Q: How does a binder grip a surface that is greasy in the middle but edged with charged and polar groups? The target is a DUF4864 domain-containing protein from Alphaproteobacteria, and the binder is a nanobody. Both chains are numbered sequentially from their first residue, so the antibody numbers follow no special scheme.
Target sequence: MQKINSFLKYSLIILFLSFKVEASVLSDKDEGDIINVVKLQLEAFQQDDFETAYSFASPIIKQIFKNADEFKRMVKSGYQAVYRPKSVNFGPVELIDGVPVLIVYLVDPDGIFVTATYTMQKQDNGEWLINGCILNKAVSDEI
Starting nanobody: QVQLQESGGGLVQAGGSLRLSCAASGNTLFIAEMGWYRQAPGKEREFVAAIFPGDITEYADSVKGRFTISRDNAKNTVYLQMNSLKPEDTAVYYCASIYYDYWGQGTQVTVSS

A model of the two together, with the target as the first chain:
């Protein structure tokens, strides 16, 4: 019994290490690249450089907003926490339902804690673009 | 995996109305950033309408004033109300989760003159 368990244990370890290295969708490089894309977009918003900010939007967004000026109006009206955050702290990159997601912890212009959850899409050329961003106030339900 | 199910398509006379529905399986994040697209035979797929957080809406110029996108978070469903339909609105209509870049299978809308 111990002999069989030891043999299976070694085989499983080899298979897991091999599959993890070959099958990884999100490497440490992918995580770094994803964080950098969002960081650069946030910096572009700070500079009111909407051409650069728009360049990080994925094709599905660019089908809706035909140019940077249309994108600008949407961001300024609905996404104030990422347009003018008082602070930015990058959280983890995770796979949620097979989709790469970056979590960013923000303080909005009114001093409210906000979690921004970005979905990311890898392009055929290997570059990362932003599909969407959901903003949720980080409010405790404890009263 | 997210599943998007369109319904409400069909045949309607010009000047008529239809309401399309897109039900999403999963949490409300799937409908937080949603769009409708359409594809007529021999044409490229085109944007129709989108809804974003805060109920911010965007419309293609060709449907502005006739179509209304809305959502019901309790039902995890997005709607497209299509009024004053024209023969050129004939297409397969797709809902999409913009946030996830996931697409439904489409529903046929046919507007007869």
């Amino acid at each position: 019994m111990q002999k069989i368990n030891s043999f299976l244990k070694y085989s499983l370890i080899i298979l897991f290490l091999s599959f993890k290295v070959e099958a990884s969708v999100l490497s440490d490089k992918d995580e770094g690249d994803i964080i950098n894309v969002v960081k650069l977009q946030l910096e572009a918003f700070q500079q009111d450089d909407f051409e650069t900010a728009y360049s990080f939007a994925s094709p599905i967004i660019k089908q809706i907003f035909k140019n940077a000026d249309e994108f600008k109006r949407m961001v300024k009206s609905g996404y104030q926490a990422v347009y003018r955050p008082k602070s930015v702290n990058f959280g983890p990159v995770e796979l949620i339902d097979g989709v790469p997601v970056l979590i960013v912890y923000l303080v909005d212009p009114d001093g409210i804690f906000v979690t921004a959850t970005y979905t990311m899409q890898k392009q055929d050329n290997g570059e990362w673009l932003i599909n969407g961003c959901i903003l949720n106030k980080a409010v405790s339900d404890e009263i | 995996q997210v599943q998007l199910q369109e319904s409400g398509g069909g045949l309607v006379q010009a000047g008529g109305s239809l309401r399309l529905s897109c039900a999403a399986s999963g949490n409300t994040l799937f409908i937080a950033e949603m769009g409708w697209y359409r594809q007529a035979p021999g044409k490229e797929r085109e944007f129709v309408a989108a809804i974003f957080p805060g109920d911010i809406t965007e419309y293609a110029d060709s449907v502005k004033g006739r179509f209304t996108i809305s959502r019901d978070n309790a039902k995890n469903t997005v709607y497209l109300q299509m009024n004053s339909l024209k023969p050129e609105d004939t297409a397969v209509y797709y809902c999409a989760s913009i946030y996830y870049d996931y697409w439904g299978q489409g529903t046929q809308v046919t507007v007869s003159s």

A: The target offers a helix with Ile60, Ile61 and Ile64, followed by Phe65, and beside it strands carrying Val99, Thr119 and Ile134. Around these lie Lys66, Glu70, Asp97 and Tyr79, plus backbone groups that want hydrogen bonds. A binder has to cover the grease without stranding polar groups. In the starting model, the nanobody's Ile98 and Phe52 meet the helix, Tyr99 and Tyr100 lie on the strands, and Glu33 hydrogen-bonds to Tyr79. Structures and effects alike are computed, the effects from scoring the modelled interface; nothing here was measured in an experiment.

Q: Take the start as the parent. What do Ala50→Asp in CDR2 and Tyr99→Val in CDR3 do together?

A: This design scores far below the parent, which stays. In the parent, Ala50 packs against target Ile64, while Tyr99 covers Thr117, Thr119 and the Gly132 to Ile134 stretch and hydrogen-bonds to the strand backbone. The double variant has no trustworthy modelled pose, so its new contacts can't be read. A charged Asp next to Ile64 is a plausible problem, but the pair doesn't show which swap does the harm.

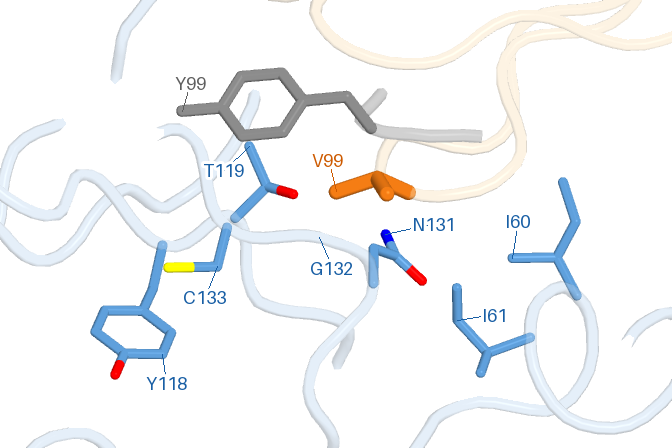
Tyr99→Val laid onto the earlier design's pose, with the old side chain gray, the new one orange, and target residues including Thr119, Gly132 and Cys133 blue. Each close-up shows one of several predicted models, with close polar atoms joined by dashes; the description keeps to bonds found in a majority of the models.

Q: And Tyr99→Ala, on its own?

A: Predicted affinity is higher, and this design becomes the parent. Ala99 gives up the ring's contacts with Gly132, Cys133 and Ile134 and the side chain's bond to the Thr117 backbone, but its own backbone still hydrogen-bonds to Thr119. Meanwhile the binder's Leu29 reaches Thr117, and Phe30 reaches Ile96 and Asp97. Perhaps the smaller side chain leaves room for CDR1 to settle closer.

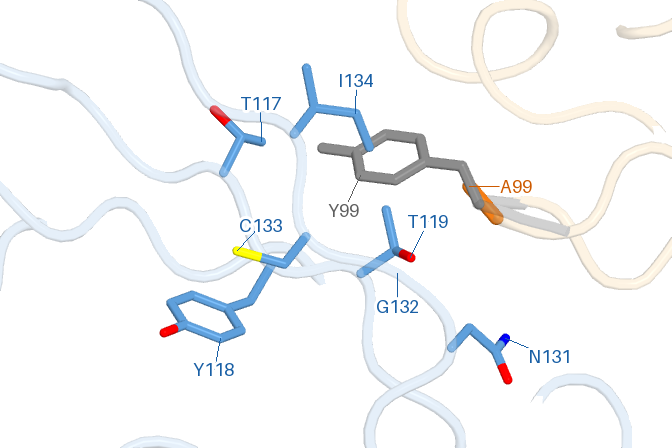
Tyr99→Ala, shown with target residues Thr117, Thr119, Gly132, Cys133 and Ile134.

Q: Next is Glu33→Val in CDR1. What happens when the charge goes?

A: The swap is predicted to be harmful, so the parent stays. Glu33 rests against target Ile134 in the current model; Val33 makes no lasting contact with the target at all. Tyr37 and Tyr100 pick up contacts elsewhere, but apparently not enough to compensate. Valine is shorter and can't hydrogen-bond, which may be why it leaves this partly polar spot unfilled.

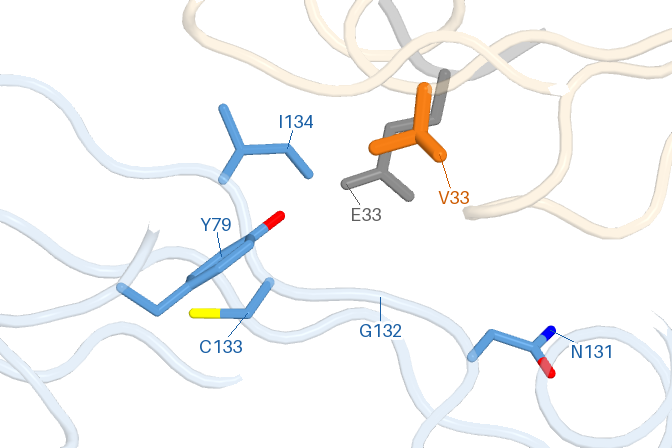
Glu33→Val, shown with target residues Tyr79, Gly132, Cys133 and Ile134.

Q: What about two CDR2 swaps, Pro53→Ala and Glu58→Gln?

A: Together they score above the parent and replace it. Position 53 goes from no lasting contact to a light touch on target Tyr79. Gln58 keeps Glu58's packing on Ile64 and Phe65 and adds a hydrogen bond to Glu70. A neutral amide should suit an acidic neighbor better than a second acid does, a likely contribution, though the swaps were not tested apart.

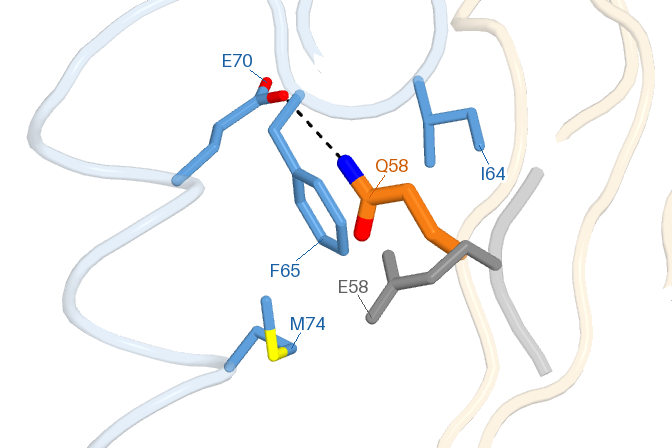
Glu58→Gln, shown with target residues Ile64, Phe65, Glu70 and Met74.

Q: Now two leucines in CDR1: Asn27→Leu and Glu33→Leu?

A: Predicted affinity is much lower, and the parent is unchanged. Asn27 only grazes Ile96 and Asp97, and Leu27 loses even that. Glu33 gives up its hydrogen bond to Tyr79, leaving Leu33 packed on Gly132. Phe30 also loses its places on Asp97, Val99 and Thr119. Leucine can't replace the lost hydrogen bond, but the share of each swap remains unknown.

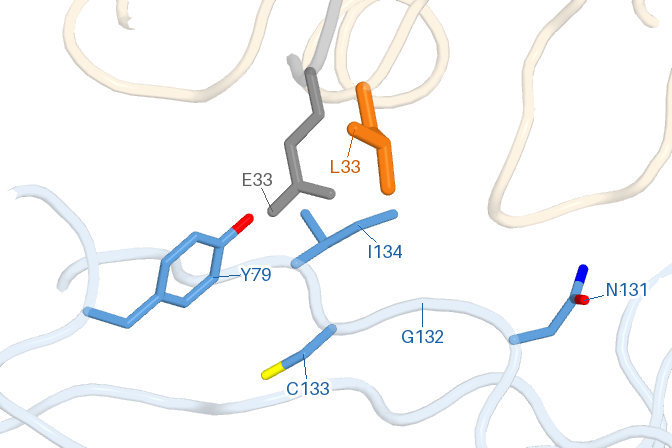
Glu33→Leu, shown with target residues Tyr79, Gly132, Cys133 and Ile134.

Q: Does isoleucine fare differently there? The design pairs Glu33→Ile with Asp101→Gly in CDR3.

A: It scores below the parent, which is kept. Ile33 packs on target Ile134 but has no hydrogen bond to Tyr79. At the other site, Asp101's hydrogen bond to Gln121 disappears, and Gly101 merely brushes Asn131. Each swap removes a polar link, so either could contribute to the loss.

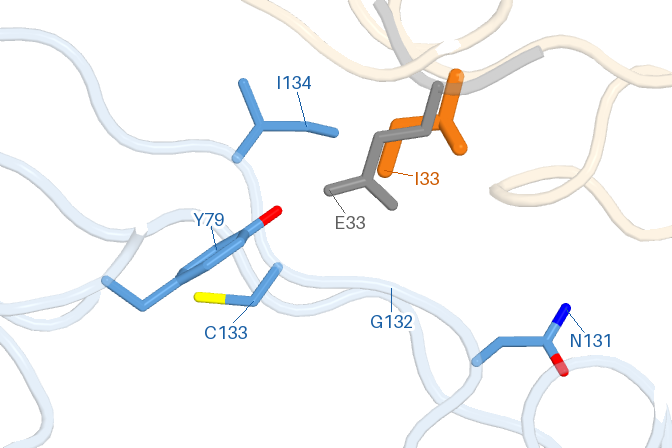
Glu33→Ile, shown with target residues Tyr79, Gly132, Cys133 and Ile134.

Q: Try Ala53→Glu in CDR2 with Ile98→Phe in CDR3.

A: The pair is predicted to be harmless: it scores level with the parent, which stays. Glu53 makes far more contact than Ala53, packing on Tyr79 and Leu135 and hydrogen-bonding to both. Phe98 holds Ile98's ground on Ile60 and Ile64 and adds a backbone hydrogen bond to Asn131. Against that, Leu29 and Phe30 lose contacts with Thr117, Ile96 and Asp97, so gains and losses may roughly cancel.

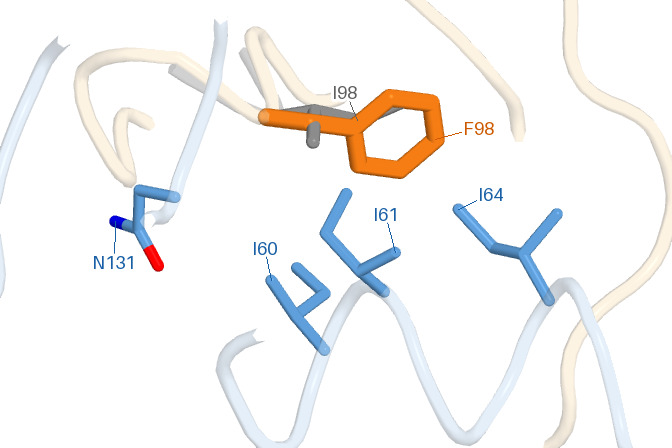
Ile98→Phe, shown with target residues Ile60, Ile61, Ile64 and Asn131.

Q: Back to position 99, with Ala99→Asn?

A: No real change in predicted affinity, so the parent holds. Ala99's backbone bonds to Thr119; Asn99's bonds to Asn131 instead, while its side chain packs on Thr119 and Ile134. Nearby, Ala32 loses Ile134 and Phe30 loses Thr119, though Leu29 gains Thr119. One modest set of contacts seems to be traded for another.

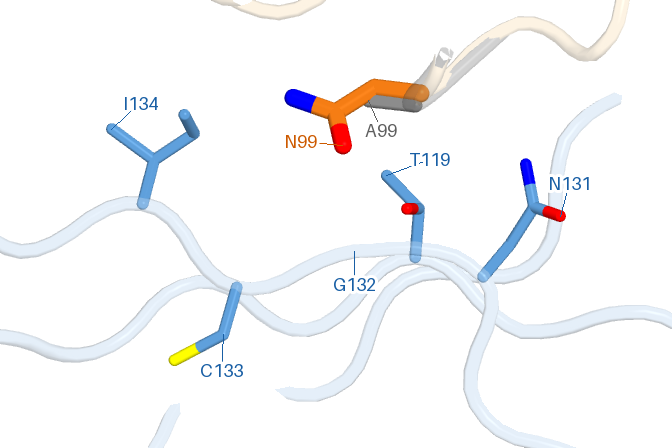
Ala99→Asn, shown with target residues Thr119, Asn131, Gly132, Cys133 and Ile134.

Q: Could a bigger ring cover more of the helix? The swap is Phe52→Trp in CDR2.

A: It is predicted to be strongly harmful, and the parent remains. Phe52 packs on Ile64 and Phe65. Trp52 keeps both and even adds Ile61, yet Ala50 loses its contact with Ile64. The contact list alone doesn't explain so large a drop; tryptophan's extra bulk may fit poorly here.

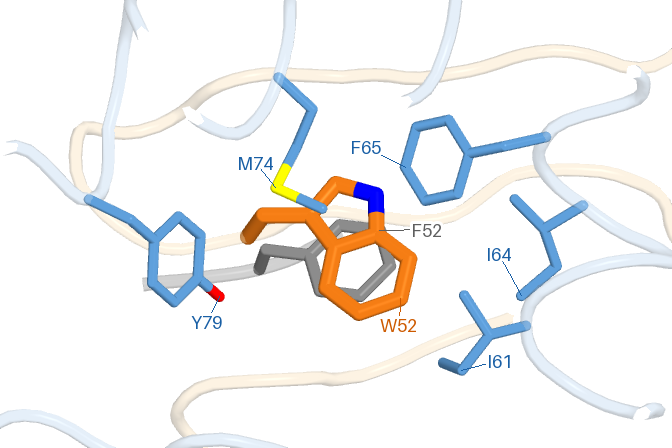
Phe52→Trp, shown with target residues Ile61, Ile64, Phe65, Met74 and Tyr79.

Q: What if a small CDR1 residue grows, as in Ala32→Ile?

A: The result is about even with the parent, which stays. Both side chains pack on target Ile134, and Leu29 picks up Thr119. Extra grease against a greasy neighbor is compatible chemistry, but here it seems to add little.

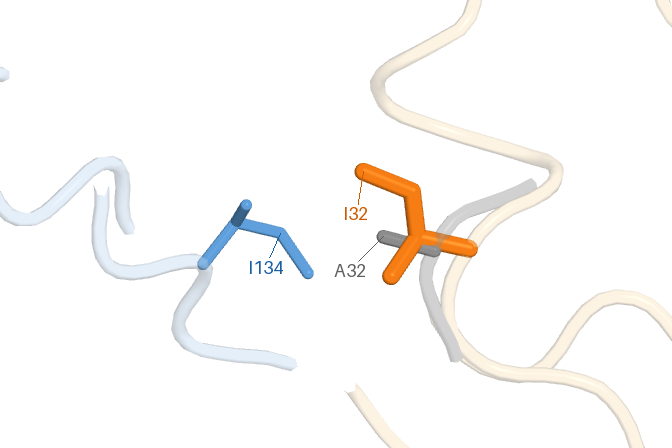
Ala32→Ile, shown with target residue Ile134.

Q: And a larger aromatic in CDR3, Ile98→Trp?

A: Harmless again, by prediction, and no reason to change the parent. Trp98 keeps Ile60 and Ile64, adds Ile61, and hydrogen-bonds to Asn131 through both side chain and backbone. But Leu29 lets go of Thr117 and Ile134, and Phe30 of Ile96. The new contacts may simply be paid for in CDR1.

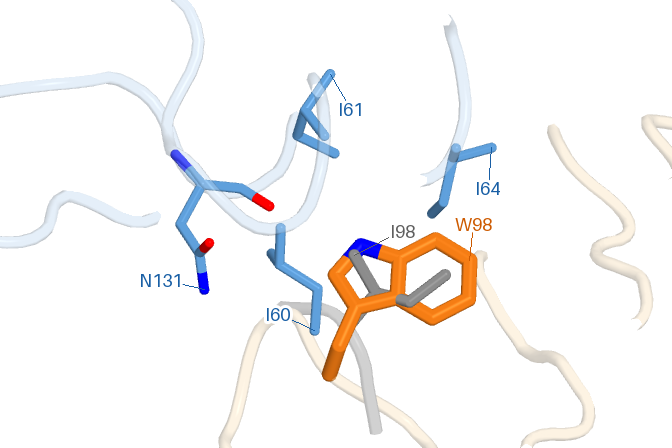
Ile98→Trp, shown with target residues Ile60, Ile61, Ile64 and Asn131.

Q: Suppose the charge at 33 is reversed: Glu33→Lys, together with Ala99→Ile.

A: This design scores far below the parent, so nothing is carried forward. The parent has Glu33 hydrogen-bonded to Tyr79 and Ala99 bonded through its backbone to Thr119. The variant's modelled pose is too uncertain to say what replaces them. Reversed charge and added bulk are both possible culprits, and the pair can't separate them.

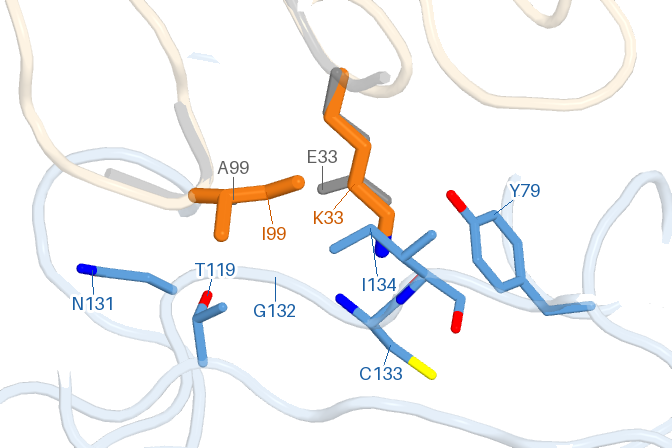
Glu33→Lys and Ala99→Ile laid onto the earlier design's pose, shown with target residues Tyr79, Thr119, Cys133 and Ile134.

Q: What does removing one hydroxyl do, in Tyr100→Phe of CDR3?

A: Predicted affinity is higher, and this becomes the parent. Tyr100 packs on Val99 alone, whereas Phe100 packs on Ile96, Val99, Thr119 and Ile134. Glu33 also gains a hydrogen bond to the Cys133 backbone, though Leu29 and Phe30 lose some contacts. A less polar ring probably suits this largely greasy patch better.

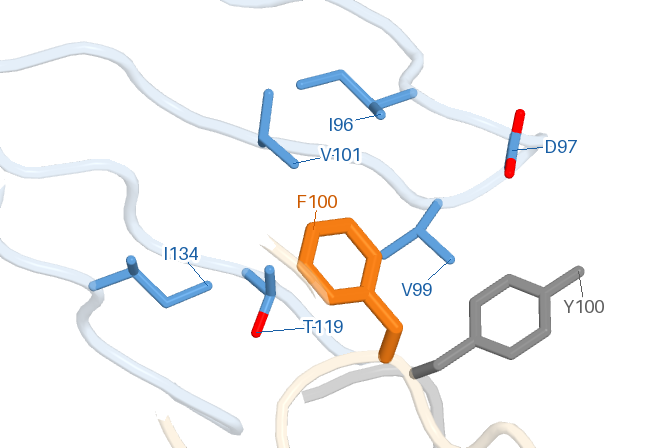
Tyr100→Phe, shown with target residues Ile96, Val99, Thr119 and Ile134.

Q: Then Ile31→Arg in CDR1 and Ile56→Val in CDR2?

A: The pair scores above the parent and takes its place. Neither residue at 31 holds a lasting contact with the target, and Val56 packs on Met74 and Ser77 just as Ile56 does. The contacts therefore don't explain the gain, nor can it be assigned to either swap.

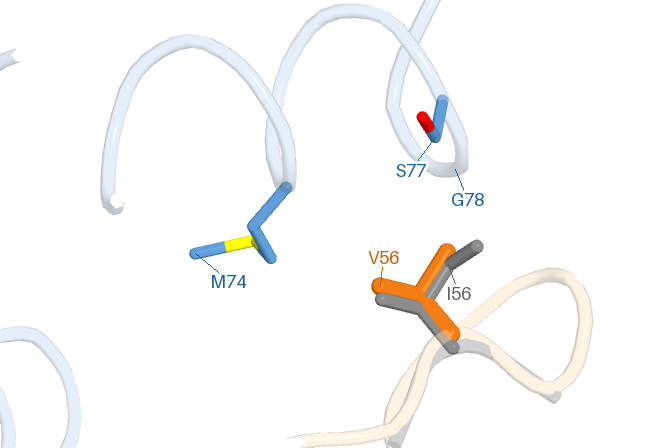
Ile56→Val, shown with target residues Met74, Ser77 and Gly78.

Q: Last, Leu29→Gln in CDR1 with Ile98→Ala in CDR3?

A: Predicted affinity is far lower, and the parent stands. Leu29 packs on Ile134, which Gln29 only grazes. Ala98 keeps the backbone hydrogen bond to Asn131 but trades Ile64 for a contact with Ile60, and Glu33 loses its bond to Tyr79. Both swaps shrink or weaken greasy contact, a plausible cause, but their effects can't be told apart.

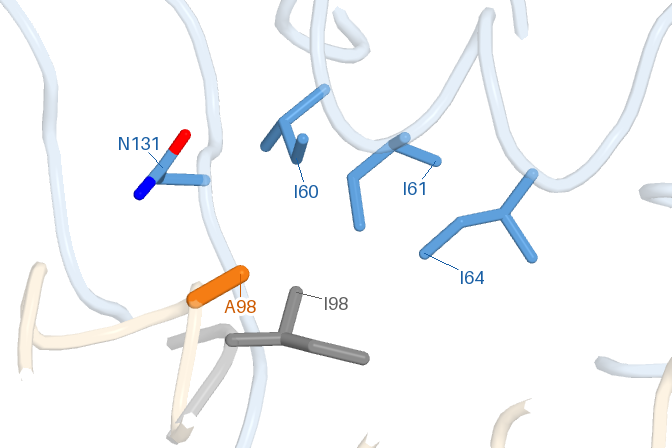
Ile98→Ala, shown with target residues Ile60, Ile61, Ile64 and Asn131.

Q: So which design is best overall?

A: The one with Ile31→Arg and Ile56→Val, which also carries Pro53→Ala, Glu58→Gln, Tyr99→Ala and Tyr100→Phe. It is predicted to bind far better than the start.
Best design: QVQLQESGGGLVQAGGSLRLSCAASGNTLFRAEMGWYRQAPGKEREFVAAIFAGDVTQYADSVKGRFTISRDNAKNTVYLQMNSLKPEDTAVYYCASIAFDYWGQGTQVTVSS

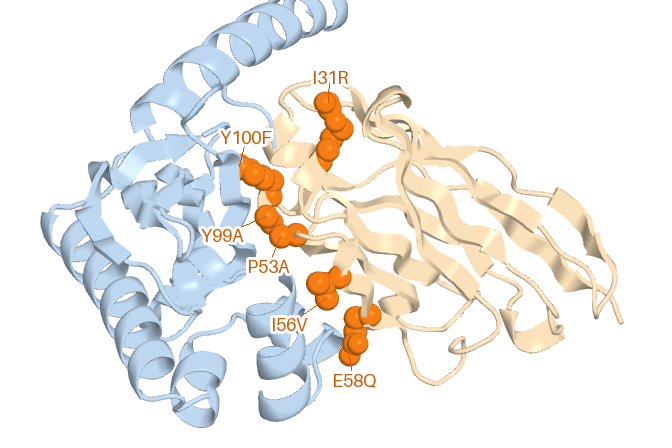
The whole final complex, with the target pale blue, the binder pale orange, and side chains that differ from the start as orange spheres.

Q: What, then, does this target want from a binder?

A: The predictions favor an acid at 33, facing Tyr79 and the Cys133 backbone. Valine alone scores below it, and the designs with leucine, isoleucine or lysine also fall short, though each carries a second swap. At 52 they favor phenylalanine on Ile64 and Phe65, and not tryptophan. Position 98 wants a sizeable greasy side chain against the helix: isoleucine, phenylalanine and tryptophan come out level, the phenylalanine alongside another swap, while alanine appears only in a poor pair.

At 99, alanine beats tyrosine and asparagine matches alanine; valine and isoleucine appear only in failing pairs, so they remain doubtful. Phenylalanine suits 100, among Ile96, Val99 and Thr119. Glutamine at 58 looks sensible beside Glu70, and valine serves at 56, though both arrived with partners. The things to avoid are losing the acid at 33 and overfilling 52. Putting a charge at 50, or trimming the grease at 29 and 98 together, also looks risky.